# Mutating a nanobody against a putative pre-16S rRNA nuclease

The surface covered by the starting nanobody comprised one face of a helix, the end of a second helix and the loop that follows it, on a putative pre-16S rRNA nuclease from Mycoplasmatota. The structures and effects on binding described here all came from a structure prediction model, so they are plausible estimates and not measurements.

Target sequence: MKRKLAIDLGTKRCGFAISDAFSMMAFPLENFSFNENNYDAVILKIQKILAEYSIDTFILGYPTKISGEKIAMTLNVEKFKQKLEENFDIPVVYVNENETTKKATEILINANLSRKKRKNLKDKLAAQLILEKYINRGK

Starting nanobody (VHH, 117 residues): EVQLVESGGGLVQPGGSLRLSCAASGGTSSKKLMGWFRQAPGKEREFVAAIILTSGSTAYADSVKGRFTISADNSKNTAYLQMNSLKPEDTAVYYCAKASNGLGTDWGQGTLVTVSS

Here is the predicted structure of the unmutated complex.
Amino acid sequence: MKRKLAIDLGTKRCGFAISDAFSMMAFPLENFSFNENNYDAVILKIQKILAEYSIDTFILGYPTKISGEKIAMTLNVEKFKQKLEENFDIPVVYVNENETTKKATEILINANLSRKKRKNLKDKLAAQLILEKYINRGK
Amino acid sequence: EVQLVESGGGLVQPGGSLRLSCAASGGTSSKKLMGWFRQAPGKEREFVAAIILTSGSTAYADSVKGRFTISADNSKNTAYLQMNSLKPEDTAVYYCAKASNGLGTDWGQGTLVTVSS
């Protein structure tokens, strides 16, 4: 089984998306809230996900400025990759996410959803878009 | 190659307690996460608890919160699962695992816990 797990990491919230077993389609999975910068909580949440699904790759959103310049969140993501590698024997692949949060917001506004409902869906939709970018990279 | 050995299972009455142990041997593992899983007859394997050895951070399945406690002794390369207030629905084979992909490819042999009158 060859599911991929996409992770859109924030400082207080994390969006997850998962592929099908053949890694052809992406689905939103979950939003997860945690105490600011407590990334151990995210690691433990991922362990719960791994108990339910066969994951062979982590797809980690990699935020930079459009120029490619690193920002504070880039450094947090790089440290989180190290935590993933310390806790799991699963490869981690970066996917650039400069536009995925913007695209997720546009999709939800165009779907005519309330502001409250859009906020509830945005993180896992952004994770889904990250995973779709990964899945479609060789097409 | 790290080997995992579970122990401490047995027969216990409802409301009773058991302490499971998971010893790692055969080398030093670089992975910081250890966990317990269980499989009841006719059911899929489910997550029970996990601990990050370096920080002591823990997580539990909702069905065991407040009753089970995971801990570790790094000097002995051992993780423990203290199970209190046991219920018949806790009857299962309990497995210790390192958190490679969470699917049991690196499972230990398991230890049977039976909770029955």

Residues are numbered sequentially along each chain, not by an antibody scheme. The nanobody's CDR2 and framework lay along the target helix running from Asp40 to Ala51, while CDR1 met the target from Glu85 to Asp89. Each round mutated the best design so far, called the parent, and was compared with it.

## 1. K31R + A99R + S100A

This triple mutation was predicted to diminish binding sharply. In the parent, Lys31 of CDR1 hydrogen-bonded to the backbone of target Glu85 and lay along Asn87, Phe88 and Asp89. In CDR3, Ala99 rested against target Phe88, and Ser100 only grazed the surface. The variant could not be placed reliably. Arginine may have been too large for the space at position 99, but no mutation was isolated, and the parent was kept.

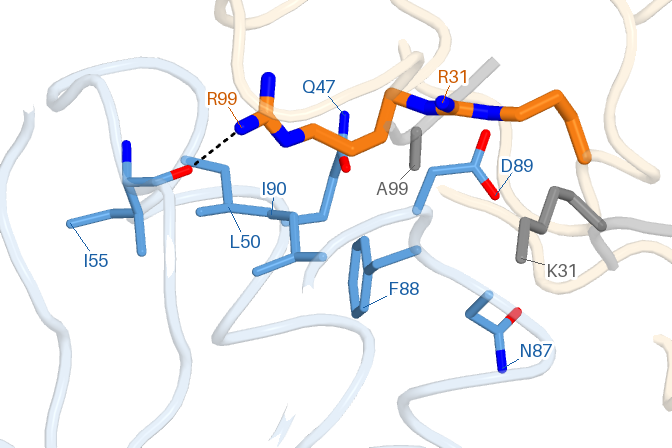
K31R and A99R near target Gln47, Leu50, Phe88 and Asp89, with old side chains in gray, new ones in orange and target residues in blue. These views use one predicted model apiece and draw its polar contacts as dashes; the text goes by what most predictions agree on, which may be fewer bonds.

## 2. K31H + K32Y + S55R

The modelled interaction became much weaker, and the variant was dropped. Besides Lys31, the mutations replaced Lys32, whose backbone bonded to that of target Glu86, and Ser55 of CDR2, which hydrogen-bonded to target Asp40. No dependable complex emerged. Arginine complements aspartate in charge, but may be too long to stand in for a serine at close range. The CDR1 mutations could equally have been responsible.

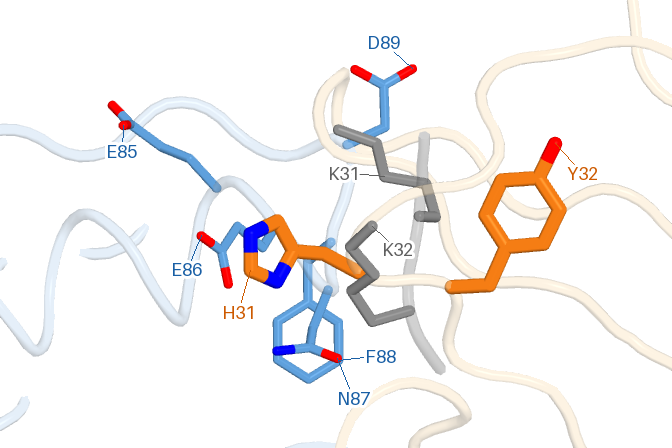
K31H and K32Y beside target Glu85 to Asp89, with the variant laid onto the parent's pose.

## 3. L33N + A99V + S100V

Predicted binding diminished, so the parent stayed. Leu33 of CDR1 had nestled against target Gln47, Asn87 and Phe88. Asn33 kept the Gln47 contact and bonded to the Asn87 backbone, but no longer reached Phe88. Val99 met target Leu50 instead of Phe88, while Val100 leaned on target Asp89 and formed a backbone hydrogen bond with it.

In the framework, Phe47 lost contact with target Gln47, and the Tyr60 backbone lost its bond to target Lys48. The new polar contacts apparently did not make up for these losses and the reduced cover of Phe88.

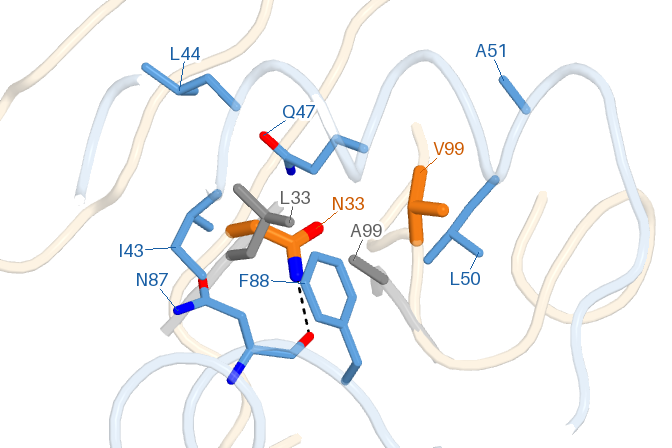
L33N and A99V among target Leu44, Gln47, Leu50, Asn87 and Phe88.

## 4. I52V + L103S

A large drop in predicted binding ruled out this pair. Ile52 of CDR2 had sat against target Asp40, Ile43 and Leu44, whereas Leu103 of CDR3 had no consistent contact. The variant's position on the target was uncertain. Valine is one carbon shorter than isoleucine and may have underfilled this largely hydrophobic patch, although an indirect effect of L103S could not be excluded.

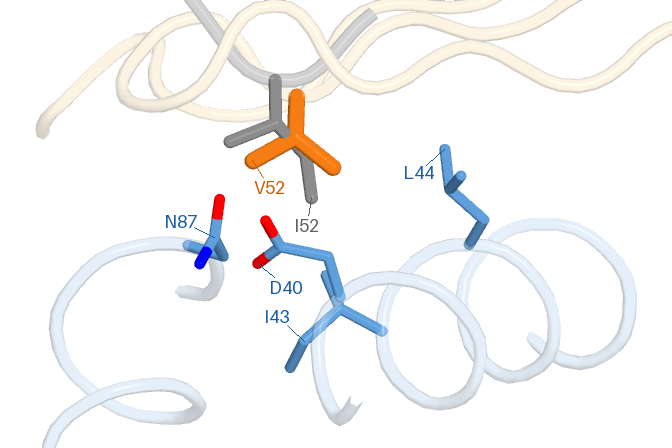
I52V next to target Asp40, Ile43, Leu44 and Asn87.

## 5. K32Q

The modelled interaction weakened, and the mutation was set aside. Gln32 preserved the backbone hydrogen bond to target Glu86, but the distant bond between nanobody Tyr60 and target Lys48 disappeared. Removing a positive charge near an acidic stretch may have mattered, though the local contacts did not explain the result.

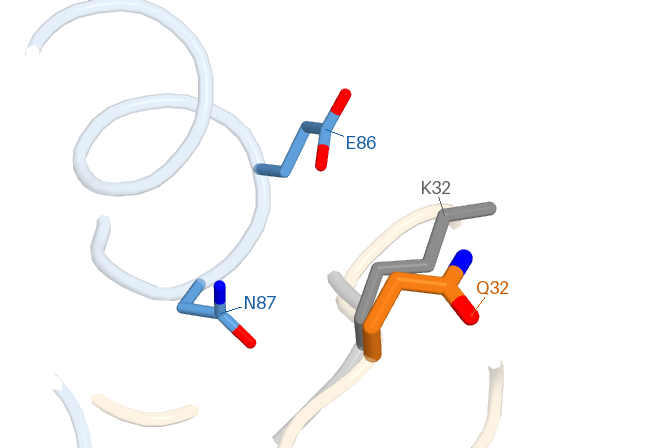
K32Q beside target Glu86 and Asn87.

## 6. G102S

This CDR3 mutation was predicted to boost binding. Gly102 had merely brushed target Gln47, Leu50 and Ala51. Ser102 lay against target Ser54 and Ile55 and hydrogen-bonded to the Ile55 backbone, while its own backbone bonded to target Lys2.

Serine adds a hydroxyl and is less flexible than glycine, which plausibly helped CDR3 settle on the loop beyond the helix, where exposed backbone offered polar partners. The variant became the parent.

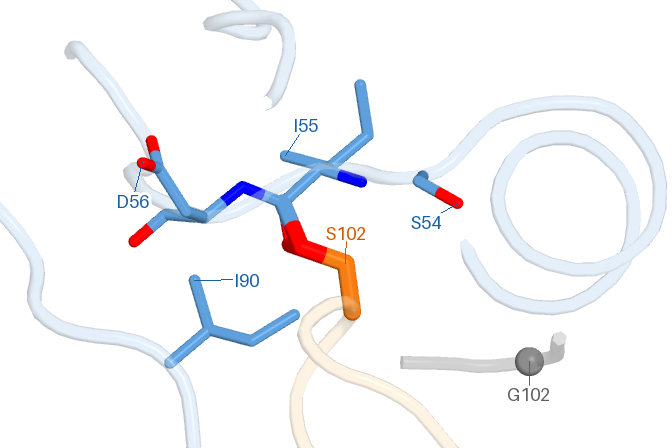
G102S near target Ser54, Ile55, Asp56 and Ile90, with the old binder laid onto the new pose.

## 7. L33F

Phenylalanine at position 33 made the modelled interaction far weaker. In the parent, Leu33 fitted among target Gln47, Asn87 and Phe88, and its backbone bonded to Asn87. The variant yielded no trustworthy binding geometry and was discarded. A rigid aromatic ring was probably too bulky for this site between the two helices.

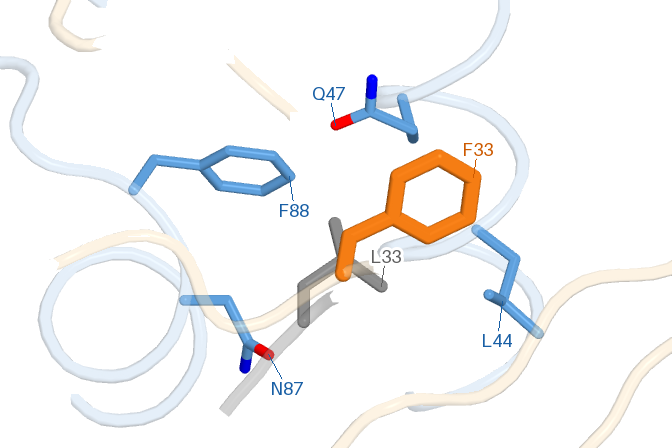
L33F among target Leu44, Gln47, Asn87 and Phe88.

## 8. S100A + G104N

The modelled interaction grew stronger with these two CDR3 mutations. Ser100 had only skimmed target Asp89 and Ile90, whereas the Ala100 backbone hydrogen-bonded to target Gln47. Gly104 had made no lasting contact, and Asn104 bonded to target Lys2, whose amino group is a natural partner for an amide oxygen.

The intervening residues also gained hydrogen bonds, Asn101 to the backbone of target Ile55 and Ser102 backbone-to-backbone with target Leu50. This suggested a better-seated loop, though neither mutation could be credited alone. Both were carried forward.

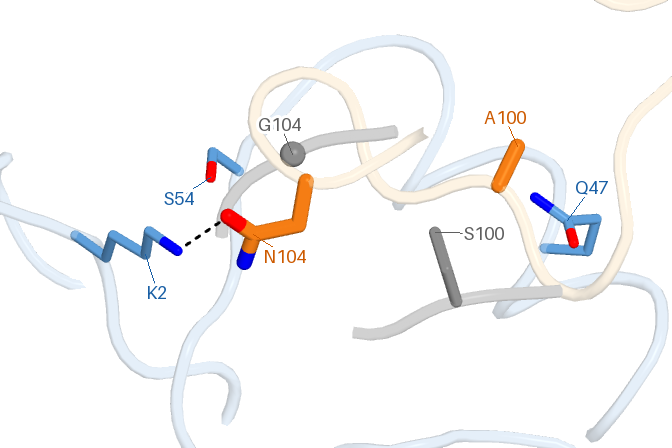
S100A and G104N near target Lys2, Gln47 and Ser54, with the old binder laid onto the new pose.

## 9. T58A + A100S + N104G

These mutations, two of them reversions, were predicted to diminish binding. Position 58 in CDR2 stayed at the fringe of target Leu44 with either side chain. Ser100 lost the bond to target Gln47, Gly104 lost the one to target Lys2, and the bonds just gained by Asn101 and Ser102 vanished. So did a salt bridge that the parent's Lys31 made with target Asp89. The pattern supported the value of the previous round's pair, and the parent was retained.

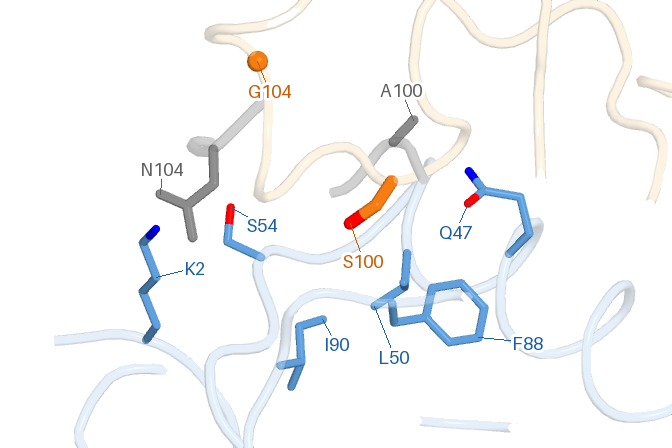
A100S and N104G with target Lys2, Gln47, Leu50, Ser54, Phe88 and Ile90.

## 10. K31S + I52N + N101S

Predicted binding fell steeply, and the parent was unchanged. Each CDR lost a contacting residue: Lys31 at target Glu85 and Asp89, Ile52 at target Ile43 and Leu44, and Asn101 at the target Ile55 backbone. The model found no convincing pose. Serine lacks lysine's reach and charge, and asparagine is a poor match for a hydrophobic patch, but the individual costs could not be separated.

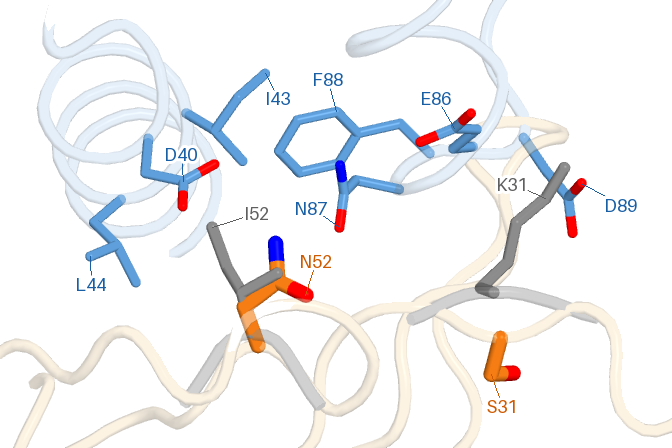
K31S and I52N near target Asp40, Ile43, Leu44 and Asp89, with the variant laid onto the parent's pose.

## 11. I52T + S57T

Two threonines in CDR2 weakened the modelled interaction and were not kept. Thr52 hydrogen-bonded to target Asp40 and still met Leu44, but lost Ile43. Thr57 touched target Asp40, Ala41 and Leu44 without the hydrogen bond that Ser57 had made to Asp40.

Elsewhere, Thr54 gained a bond to target Asp40, the Lys32 backbone bonded to target Asn87, and Leu33 reached target Leu44. Lys31, however, lost its bond to target Glu85 and its close fit against Phe88 and Asp89. The added contacts seemingly did not offset the losses at both ends of the interface.

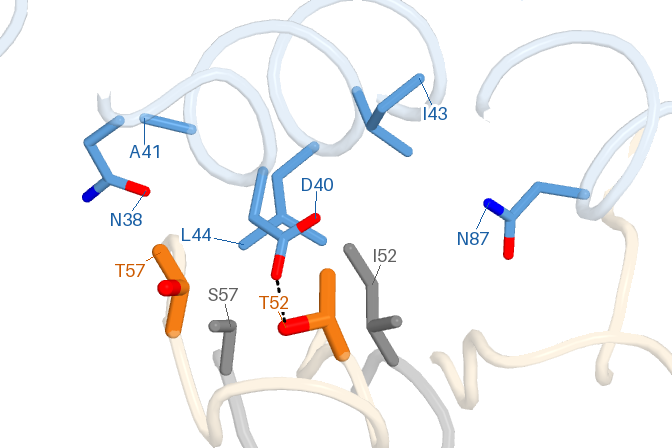
I52T and S57T beside target Asp40, Ala41, Ile43 and Leu44.

## 12. I51E + S57L + N101D

This set was also predicted to diminish binding, leaving the parent in place. Position 51 remained marginal to target Leu44. Leu57 lay against target Asp40, Ala41 and Leu44, but had no hydroxyl to bond with Asp40. Asp101 lost the bond to the target Ile55 backbone, and neighbouring Ser102 lost its bond to target Leu50. Unlike asparagine, an aspartate side chain cannot normally donate a hydrogen bond, which may explain why CDR3 loosened.

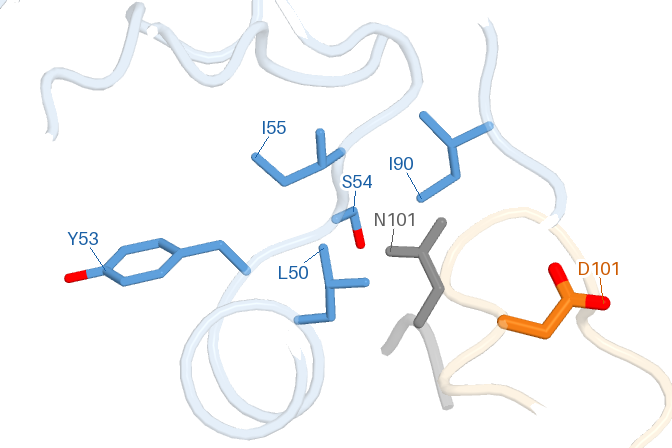
N101D near target Leu50, Tyr53, Ser54, Ile55 and Ile90.

## 13. K31S + A50H + I52E

The modelled interaction was much weaker, and the variant was rejected. It had no well-defined placement on the target. Ser31 again removed the charge that paired with target Asp89, and His50 added bulk to CDR2 where alanine had just cleared target Leu44 and Gln47. Glu52 put a negative charge where isoleucine had met target Asp40, Ile43 and Leu44. Any of these could have contributed.

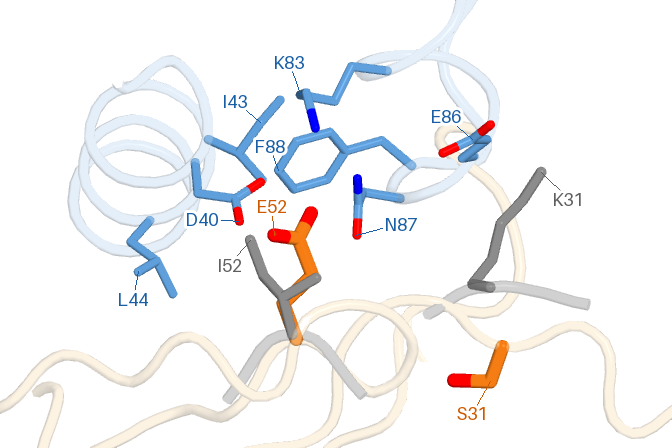
K31S and I52E near target Asp40, Ile43, Leu44, Glu86 and Phe88, with the variant laid onto the parent's pose.

## 14. L33I

Despite being conservative, this mutation was predicted to diminish binding greatly. Ile33 touched the same target residues as leucine (Gln47, Asn87 and Phe88), and nanobody Asn101 gained contact with target Ile90. Lys31, however, lost its bond to target Glu85, its contact with Asn87 and its salt bridge with Asp89. Isoleucine branches closer to the backbone, which in these surroundings may have displaced CDR1. The parent was kept.

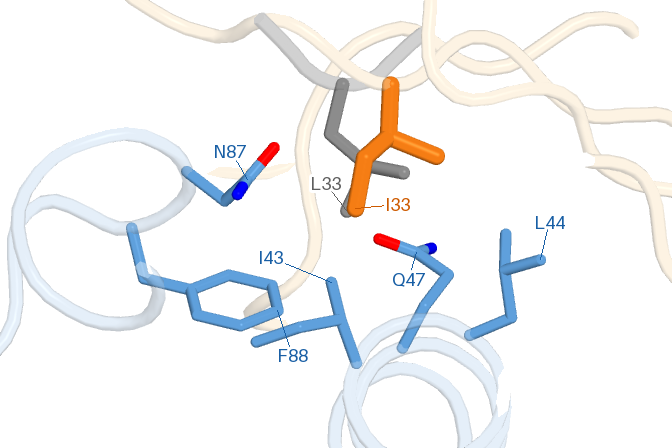
L33I among target Ile43, Leu44, Gln47, Asn87 and Phe88.

## 15. K32Q

Retested on the current parent, this mutation left predicted binding essentially unchanged. Gln32 kept the backbone bond to target Glu86, though it no longer lay against that residue as lysine had. The contrast with round 5 suggested that the lysine mattered less once CDR3 had additional anchors. With no gain, the parent stayed.

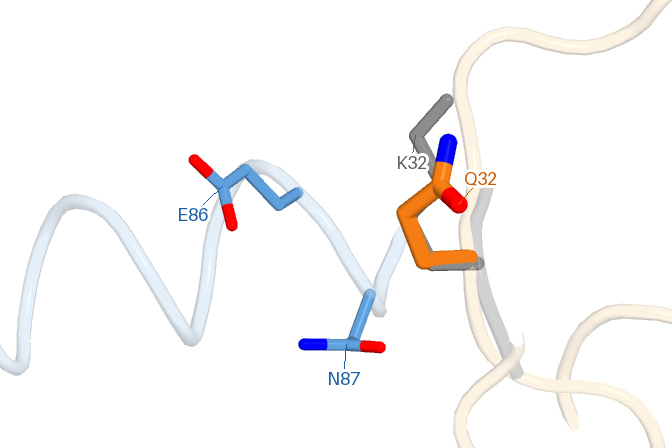
K32Q next to target Glu86 and Asn87.

## 16. K32Q + L33I + A99G

Together, these mutations were predicted to boost binding. Gln32 held the backbone bond to target Glu86. Ile33 retained target Gln47, Asn87 and Phe88, additionally reached Leu44, and bonded to Asn87 through its backbone. Gly99 only lightly touched target Phe88, against which alanine had rested. Nanobody Leu103 gained contact with target Lys2, while Lys31 lost the salt bridge to target Asp89 but kept its bond to Glu85.

On the same parent, K32Q alone had been neutral and L33I alone strongly unfavorable. Removing the methyl group at position 99 may have made room for isoleucine beside Phe88, although A99G was never tested alone. All three were carried forward.

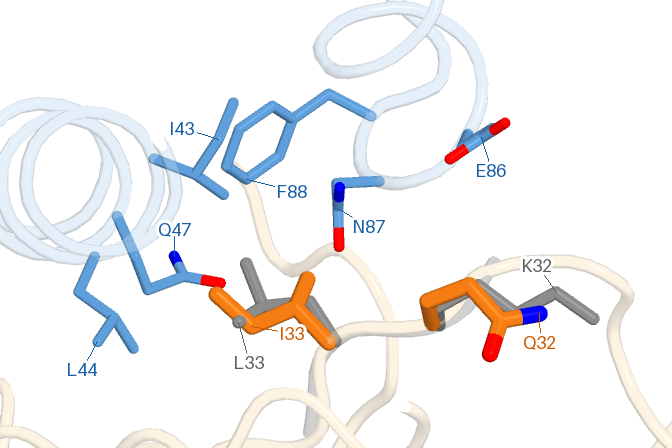
L33I and K32Q with target Ile43, Leu44, Gln47, Glu86, Asn87 and Phe88.

## 17. Q32S + A50I + L103H

The modelled interaction weakened drastically, and the parent was retained. Gln32 had bonded to target Glu86 through its backbone, Ala50 had skirted target Leu44 and Gln47, and Leu103 had lain against target Lys2 and Ser54. No credible complex was obtained. Ile50 may have crowded the helix, and His103 may have suited the aliphatic stem of Lys2 less well than leucine, but the cause was unresolved.

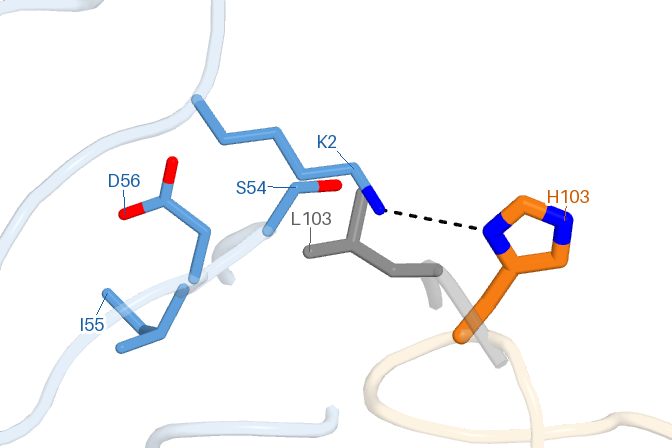
L103H near target Lys2, Ser54, Ile55 and Asp56.

## The best design and what the target favors

The best design came from round 16 and carried K32Q + L33I + A99G + S100A + G102S + G104N. It was predicted to bind far more strongly than the starting nanobody, with a confidently modelled interface.

Final sequence: EVQLVESGGGLVQPGGSLRLSCAASGGTSSKQIMGWFRQAPGKEREFVAAIILTSGSTAYADSVKGRFTISADNSKNTAYLQMNSLKPEDTAVYYCAKGANSLNTDWGQGTLVTVSS

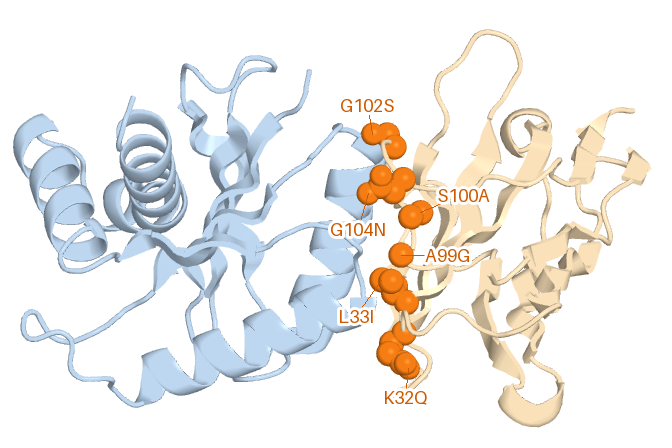
The whole final complex, with the target in pale blue, the binder in pale orange and side chains that differ from the start as orange spheres.

Along the target's first contacted helix, the predictions favored hydrophobic cover with small polar residues at its edge. Nanobody Ile52 covered target Ile43 and Leu44, while the hydroxyls of Ser55 and Ser57 bonded to target Asp40. Framework Phe37, Phe47, Ala59 and Tyr60 held the stretch from target Leu44 to Ala51.

Around target Phe88, they favored an aliphatic side chain at nanobody position 33 paired with a very small residue at 99, either leucine with alanine or, better, isoleucine with glycine alongside Gln32. Lys31 supplied a long side chain that reached the target Glu85 backbone, though its salt bridge proved dispensable. Position 32 bonded mainly through its backbone.

In CDR3, the predictions favored a mostly small or neutral polar run able to bond near target Gln47, Leu50, Ser54 and Lys2. This comprised Ala100, Asn101 and Ser102, followed by hydrophobic Leu103 and by Asn104, whose direct bond was not evident in the final model.

The predictions disfavored an aromatic ring at position 33, and isoleucine there without accompanying mutations. Variants that replaced Lys31, Ile52 or Ser57, enlarged position 50 or 99, or made position 101 acidic also fared worse, although those mutations were only tested in combinations.